# Substitutions in an antibody Fv against a thioredoxin family protein

The target is a thioredoxin family protein from Cyanobacteriota: MRQNRLILFSRAGCCLCEGLEARLRKLALEHLTPPLTLSVIDIDGADVTSEENARYSLEIPVLFIELKSPVRRFELPRVSPRLTEEGLLNWLKKNLQEKMERI

The starting Fv, numbered sequentially along each chain, is: VH: QVQLVQSGAEVKKPGASVKVSCKGSGYTFTKFDMHWVRQAPGQRLEWIGEIDPEDGDAKYNQKFKGRVTLTVDISASTAYMELSSLRSEDTAVYYCARTEIVTNGFIWGQGTLVTVSS VL: DVVMTQSPLSLPVTPGEPASISCRSSQSLLFSDDYSYLNWYLQKPGQSPQLLIYGASNRASGVPDRFSGSGSGTDFTLKISRVEAEDVGVYYCMQNLELPLTFGQGTKVEIK

A model of the two together, with the target as the first chain:
């Protein structure tokens, strides 16, 4: 089954990024509509272009939703570091619902 | 730094099959879908399909379903497109492509000319 | 399938003059608000296509500012404010909202 993803632009040693990643891994992302799988991308690594690095390297952590078939990616608002796990899940549900309502 | 390097040109007879390879380097192969697109001489670009390297799941343009098979070899960071029952109208340049995250634009391979002639 | 229709299909231009290419989709390319899933590519002779514009109006990295895109939903335009000799080639619009991904017929821009 092709999986939609929650993409996190991150960097080793970024405390906000690592904290967000840890909270995201505790969430039941598979219970979202559509279900999501977490994908962490190193902003300094090989999976980003130099333009993507230049654009986002000072803004991380940054989240994108990636919908499959076809791949469509859209950037989420910057997430508050103060959200609880429940708050983060509800925030994700809201943002995902807003994008899916077009269809 | 992303590079998609395709196998060389092929000449085939009608009824044969062709398998084009696309080696991805400079990125994590399993994190990005691979697309295949072709262009017959003087014709528009035509999407063939896409494959998710992580699980091998593929989607096909219905025009080619039954004749095209997309596969991957993760250990070689290589995607393959096989087209069977070739016809002269299958003569085209075949491209592999990966999307860029921010733009959703294709990063293209160099193309592989497949010529089908009697 | 989403049908992409370009006009004109052939566009001879004099260097230094503007050029304008139209692309229309058979259904809306909007997703969830203002973003239209419409990209423009240039294929120079003997080369793979290269991205010029994404999301209808955003210039890709390294694309000169003489290129601009506009439009939303179903009607889109690519403009070149002053055509240069290096701009010759075939211009394609492409929708990436629905499978199968589909391209316009192409607009061949050439120096007259």
């Amino acid at each position: 089954m092709r999986q939609n993803r929650l993409i996190l632009f991150s960097r080793a040693g970024c405390c906000l990024c690592e904290g967000l990643e840890a909270r995201l891994r505790k969430l039941a992302l598979e219970h979202l509509t559509p279900p999501l799988t977490l994908s962490v991308i190193d902003i300094d690594g090989a999976d980003v272009t130099s333009e993507e690095n230049a654009r986002y390297s000072l803004e991380i952590p940054v989240l994108f939703i990636e919908l499959k078939s076809p791949v469509r990616r859209f950037e989420l608002p910057r997430v508050s570091p103060r959200l609880t796990e429940e708050g983060l899940l509800n925030w994700l549900k809201k943002n995902l619902q807003e994008k899916m309502e077009r269809i | 730094q992303v590079q998609l390097v395709q196998s060389g040109a092929e000449v085939k007879k009608p009824g044969a099959s062709v398998k084009v390879s696309c080696k991805g380097s400079g990125y994590t192969f399993t994190k990005f879908d691979m697309h295949w697109v072709r262009q017959a001489p003087g014709q528009r670009l035509e999407w063939i399909g896409e494959i998710d390297p992580e699980d091998g799941d593929a989607k096909y343009n219905q025009k080619f379903k039954g004749r095209v098979t997309l596969t991957v070899d993760i250990s070689a960071s290589t995607a393959y497109m096989e087209l069977s029952s070739l016809r002269s109208e299958d003569t085209a340049v075949y491209y592999c492509a990966r999307t860029e995250i921010v733009t959703n634009g294709f990063i293209w391979g160099q193309g592989t000319l497949v010529t089908v002639s009697s | 399938d989403v049908v992409m229709t370009q006009s004109p299909l052939s566009l001879p231009v004099t260097p230094g003059e503007p050029a304008s290419i139209s692309c229309r989709s058979s259904q809306s390319l909007l997703f969830s608000d203002d973003y239209s899933y419409l990209n423009w590519y240039l294929q120079k002779p003997g080369q793979s296509p290269q991205l010029l514009i994404y999301g209808a109006s955003n210039r890709a990295s390294g694309v000169p500012d003489r290129f601009s895109g506009s439009g939303s939903g179903t009607d889109f335009t690519l403009k070149i404010s002053r055509v240069e000799a290096e701009d010759v080639g075939v211009y394609y619009c492409m929708q990436n909202l629905e499978l199968p991904l589909t391209f316009g017929q192409g607009t061949k821009v050439e120096i007259k």

All structures and binding effects here are computed, not measured.

## Step 1: VH K31R and VL S32Y

VH K31R with VL S32Y is predicted to be advantageous, and this design becomes the incumbent. In CDR-H1, VH Lys31 pairs with target Asp47, whereas arginine reaches target Glu66, Ser39 and Ile41. VL Tyr32 keeps the serine's contact with target Lys99 but loses Arg102. The arginine's broader reach may explain the gain, though neither substitution is tested alone.

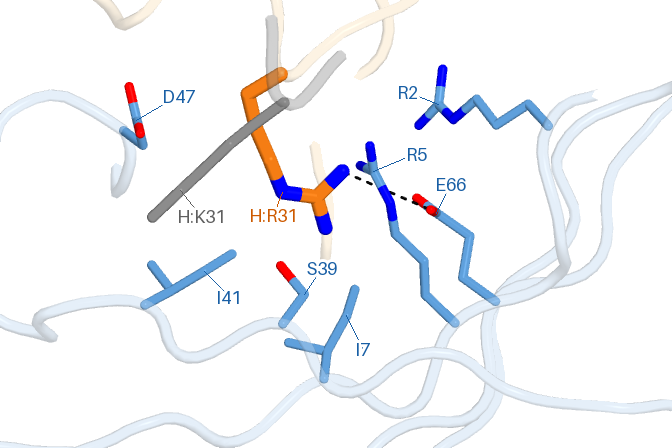
VH K31R near target Ser39, Ile41, Asp47 and Glu66, with the old side chain gray, the new one orange and target residues blue. Here and below, any dashes link polar atoms that lie close in one sampled model; the text counts only contacts that most of the models share.

## Step 2: VH T28R and VL N96S

The predicted effect of VH T28R with VL N96S is negative, so both are dropped. VH Arg28 replaces threonine's side-chain hydrogen bond to target Asp47 with a salt bridge, while VL position 96 stays peripheral. Elsewhere, VH Asp52 loses its bridge to target Lys68, possibly outweighing the new pair.

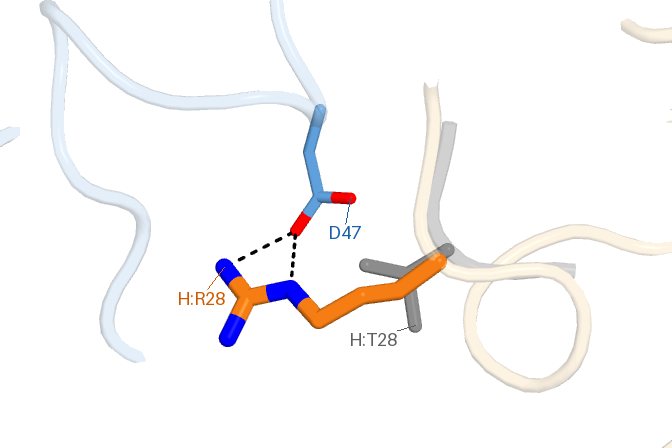
VH T28R beside target Asp47.

## Step 3: VH R31D/D55I/V102F

VH R31D/D55I/V102F is predicted to be strongly damaging, and the incumbent stands. VH Asp31 gives up the arginine's side-chain contacts and puts a negative charge near target Asp47, a likely penalty. VH Ile55 makes no lasting contact, and VH Phe102 meets target Glu52 and Tyr56 as valine does.

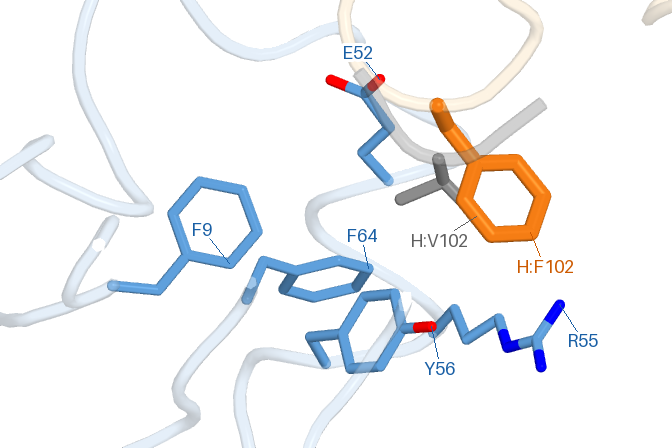
VH V102F among target Phe9, Glu52, Tyr56 and Phe64.

## Step 4: VH Y27I/R31M and VL F31I

Combining VH Y27I/R31M with VL F31I is predicted to be deleterious, and none is kept. VH Met31 lies against target Arg5, Ile7 and Ile41 but cannot form a salt bridge. VL Ile31 trades the phenylalanine's contacts with target Leu67 and Phe74 for Ile103. Either loss could matter, while VH position 27 remains marginal.

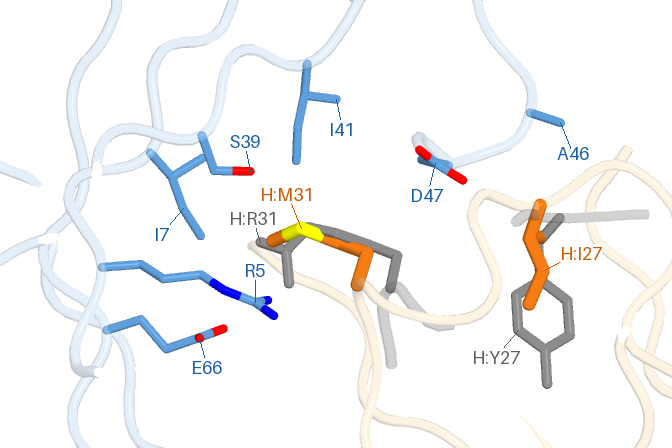
VH Y27I/R31M near target Arg5, Ile7, Ile41 and Asp47.

## Step 5: VH Y27H/F32N and VL L29Q

For VH Y27H/F32N with VL L29Q, the predicted effect is strongly negative, and the set is discarded. VH Phe32 rests on target Asp47; asparagine instead hydrogen-bonds to target Arg5 and Arg73, and CDR-H2 loses salt bridges to target Arg2 and Arg5. The other substituted positions hardly engage the target, so losing the ring is the likeliest cause.

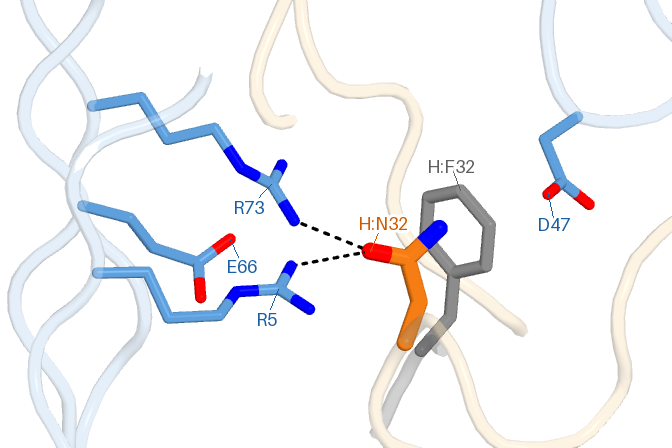
VH F32N with target Arg5, Asp47, Glu66 and Arg73.

## Step 6: VH R31Y/I101N and VL F31D

VH R31Y/I101N plus VL F31D is predicted to be highly deleterious, leaving the incumbent in place. VH Tyr31 touches only target Asp47, and VL Asp31 abandons target Leu67 and Phe74. In CDR-H3, VH Asn101 adds hydrogen bonds but sets a polar amide against target Phe9. Poorer hydrophobic contact plausibly contributes.

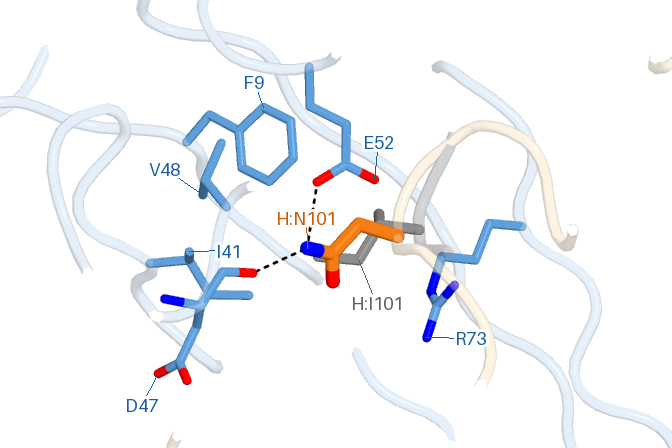
VH I101N among target Phe9, Asp47, Glu52 and Arg73.

## Step 7: VH E100R and VL F31W

VH E100R and VL F31W together are predicted to be neutral and are not adopted. Despite the charge reversal, VH Arg100 retains contact with target Thr49 and the backbone hydrogen bond to target Arg73. VL Trp31 covers target Leu67 and Phe74 and extends to Arg72 and Ile103, without net benefit for the pair.

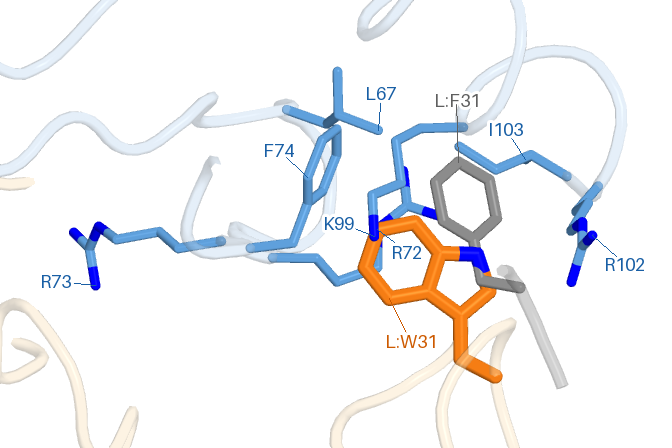
VL F31W against target Leu67, Arg72, Phe74 and Ile103.

## Step 8: VH D55E and VL F31L/L97I

VH D55E with VL F31L/L97I is predicted to be tolerated, without displacing the incumbent. The longer VH Glu55 reaches the backbone of target Met1 and Arg2, but neighbouring VH Asp52 loses its salt bridges, perhaps cancelling the gain. VL Leu31 shifts to target Arg72 and Ile103, and VL Ile97 stays at the fringe.

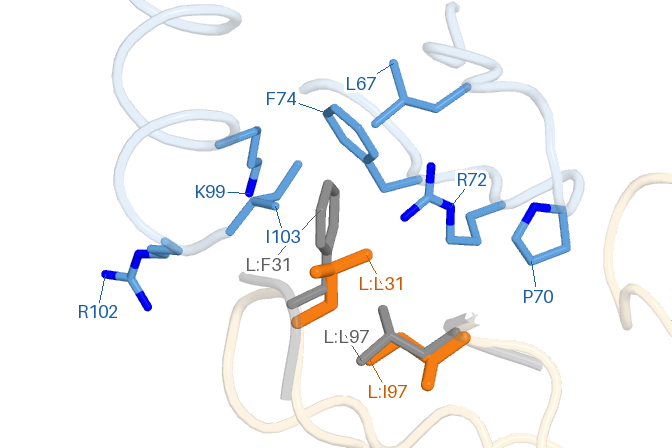
VL F31L/L97I near target Leu67, Pro70, Arg72 and Ile103.

## Step 9: VH D55L and VL D33N/N96L

The predicted effect of VH D55L with VL D33N/N96L is negligible, so the incumbent remains. Old and new side chains at most graze the target, which fits the lack of change.

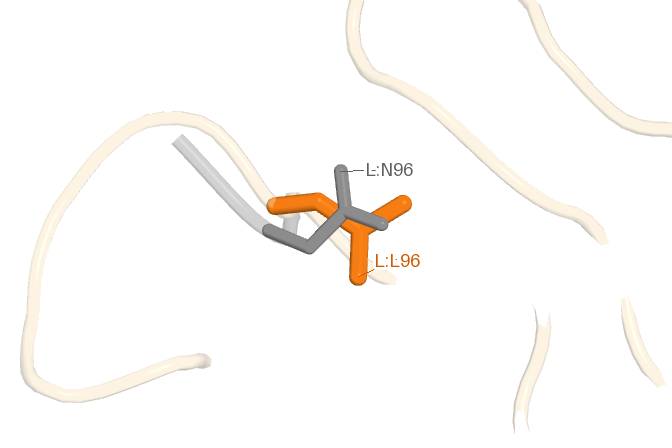
VL N96L, with no target residue close enough to draw.

## Step 10: VH T99D and VL Y37E/L99Y

VH T99D with VL Y37E/L99Y is predicted to be beneficial, and all are carried forward. VH Thr99 only brushes target Arg73, whereas aspartate forms a salt bridge with it. VL Glu37 still lies against target Arg72, and VL Tyr99 against target Ser69 and Pro70. Adding acids beside these arginines probably helps, though the contributions cannot be separated.

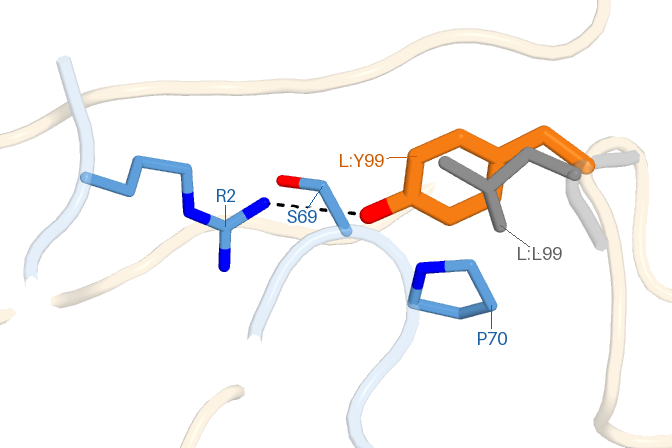
VL L99Y near target Arg2, Ser69 and Pro70.

## Step 11: VH R31S and VL Y54S

Pairing VH R31S with VL Y54S is predicted to be damaging, and neither is retained. In the current incumbent, VH Arg31 touches target Ile41 and bridges to target Asp47; serine preserves only the backbone hydrogen bond to target Arg5. In the framework, VL Ser54 loses tyrosine's hydrogen bond to target Arg55. Both serines seem too short to replace these contacts.

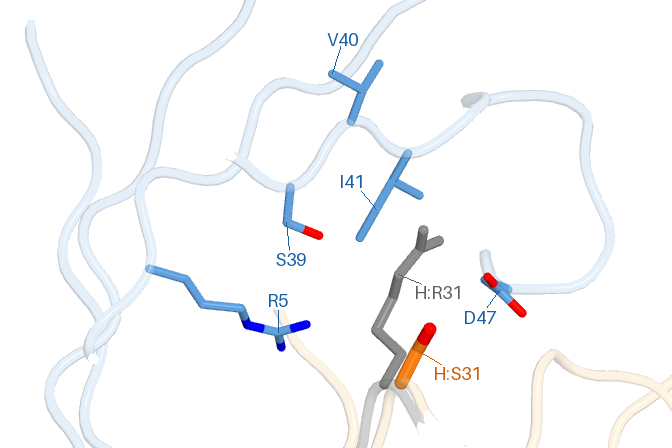
VH R31S with target Arg5, Val40, Ile41 and Asp47.

## Step 12: VH T28H and VL Y32D/A60R

With VH T28H and VL Y32D/A60R, the predicted effect is positive, giving a new incumbent. VL Asp32 exchanges tyrosine's contact with target Phe74 for a salt bridge to target Lys99. In CDR-L2, VL Arg60 pairs with target Glu51, which alanine does not reach. VH His28 keeps the hydrogen bonds to target Asp47 and adds packing. Better charge matching is a reasonable explanation.

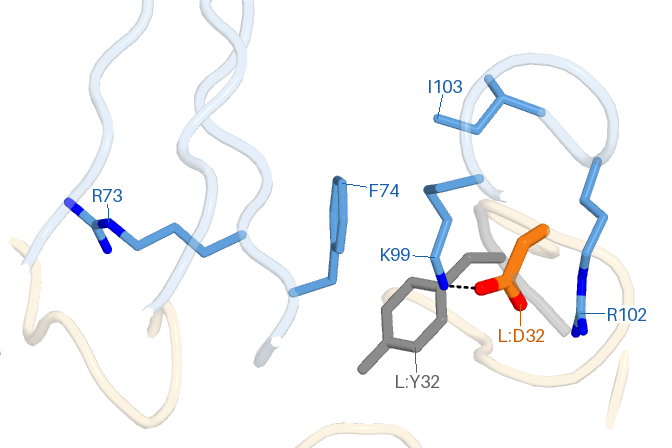
VL Y32D near target Phe74, Lys99 and Arg102.

## Step 13: VH H28T/R31K and VL R60A

The reversions VH H28T/R31K and VL R60A are predicted to be deleterious and are set aside. VL Ala60 loses the bridge to target Glu51, and VH Thr28 the packing against target Asp47. VH Lys31 still pairs with that aspartate but leaves target Ile41. At least one of the replaced side chains therefore appears useful.

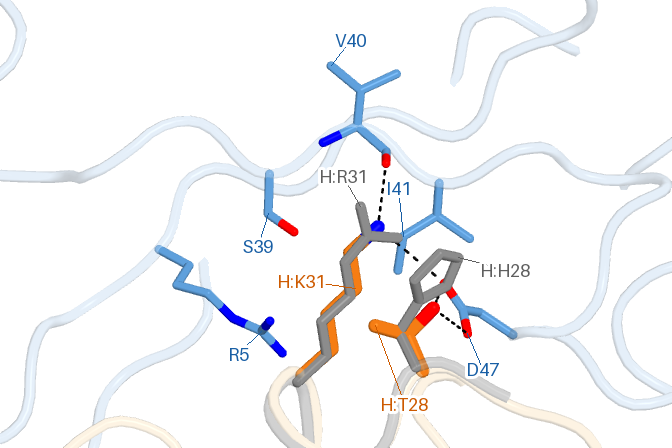
VH H28T/R31K beside target Arg5, Val40, Ile41 and Asp47.

## Step 14: VL F31S/D33L/Y54D

VL F31S/D33L/Y54D is predicted to be severely damaging, so the incumbent holds. VL Ser31 largely vacates the patch formed by target Leu67, Arg72, Phe74 and Ile103. VL Leu33 loses the salt bridge that aspartate now makes with target Arg102. VL Asp54 pairs with target Arg55 but approaches the like-charged Glu51, probably offering little compensation.

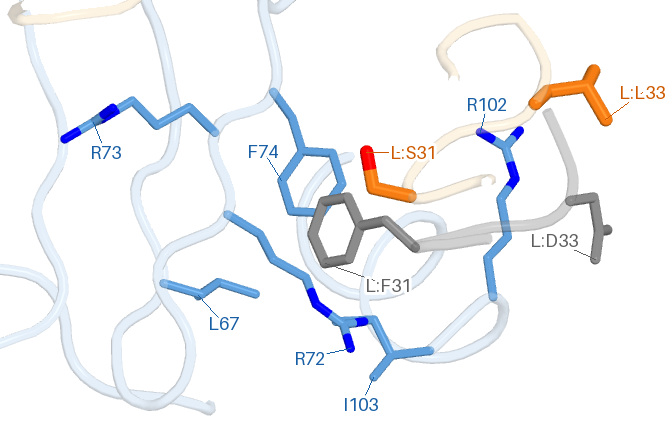
VL F31S/D33L with target Leu67, Phe74, Arg102 and Ile103.

## Step 15: VH I101H and VL R60A/Y99L

VH I101H with VL R60A/Y99L has a large negative predicted effect and is rejected. VH His101 stays on target Arg73 but loses isoleucine's contacts with target Phe9, Ile41 and Glu52. The salt bridges from VH Asp99 and VL Arg60 also disappear, while VL Leu99 keeps the tyrosine's partners. As in step 6, a polar residue seems ill suited to VH position 101.

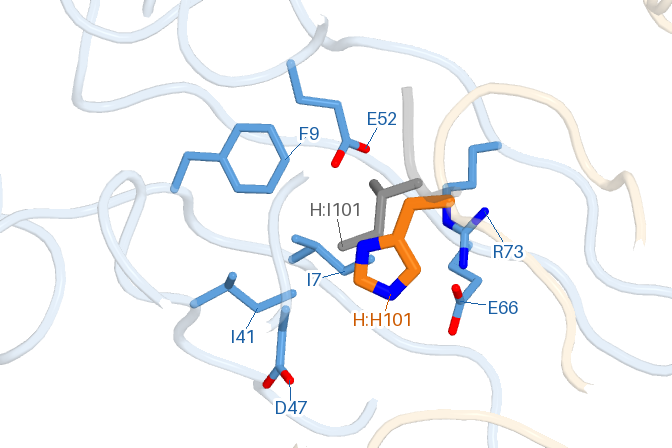
VH I101H among target Phe9, Ile41, Glu52 and Arg73.

## Step 16: VH D33E/E100S and VL Y99L

VH D33E/E100S with VL Y99L is predicted to be strongly deleterious and is not kept. VH Glu33 touches target Val71 instead of bridging to target Arg2, and VH Ser100 loses contact with target Thr49 and Glu52. VL Leu99 again preserves its contacts, pointing tentatively to the VH substitutions.

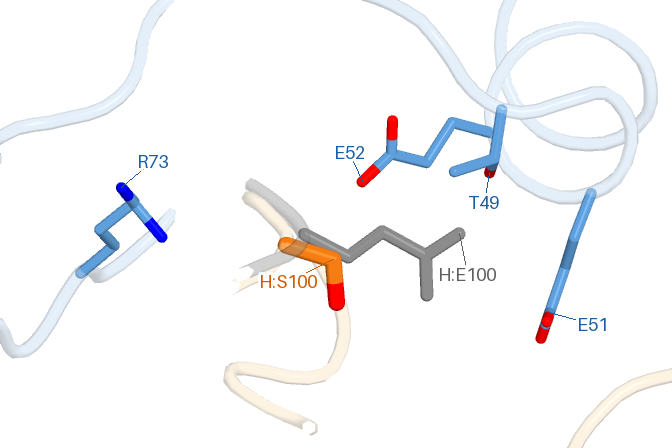
VH E100S near target Thr49, Glu51, Glu52 and Arg73.

## The resulting design

The best design is the incumbent from step 12, carrying VH T28H/K31R/T99D and VL S32D/Y37E/A60R/L99Y. Together, these substitutions are predicted to be strongly advantageous relative to the start.

Its sequence is: VH: QVQLVQSGAEVKKPGASVKVSCKGSGYHFTRFDMHWVRQAPGQRLEWIGEIDPEDGDAKYNQKFKGRVTLTVDISASTAYMELSSLRSEDTAVYYCARDEIVTNGFIWGQGTLVTVSS VL: DVVMTQSPLSLPVTPGEPASISCRSSQSLLFDDDYSELNWYLQKPGQSPQLLIYGASNRRSGVPDRFSGSGSGTDFTLKISRVEAEDVGVYYCMQNLEYPLTFGQGTKVEIK

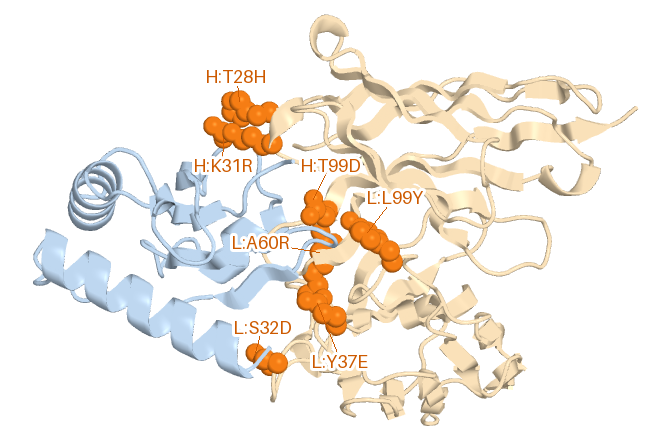
The final complex, with the target pale blue, the binder pale orange and side chains that differ from the start as orange spheres.

## What this target wants from a binder

The predictions favor hydrophobic anchors surrounded by matched charges, although each positional preference is inferred from grouped substitutions. VH Ile101 and Val102 cover the surface around target Phe9, Ile41 and Tyr56, with backbone hydrogen bonds to target Glu52. VL position 31 suits a large hydrophobic residue near target Leu67, Phe74 and Ile103: phenylalanine, with tryptophan or leucine tolerated.

Around target Asp47, the favored set is VH His28, Arg31 and Phe32, and VL Arg60 complements target Glu51. The target's basic residues call for acids: VH Asp33 and Asp52 for Arg2, VH Asp99 for Arg73, and VL Asp32, Asp33 and Asp34 for Lys99 and Arg102. At VH position 100, a long side chain reaching target Thr49 may matter more than its charge.

The predictions argue against polar replacements for VH Ile101, VH Phe32 or VL Phe31, against lengthening VH Asp33 while shortening VH Glu100, and against giving up VH Arg31. An extra hydrogen bond or salt bridge is not expected to help reliably when established contacts are lost along with it.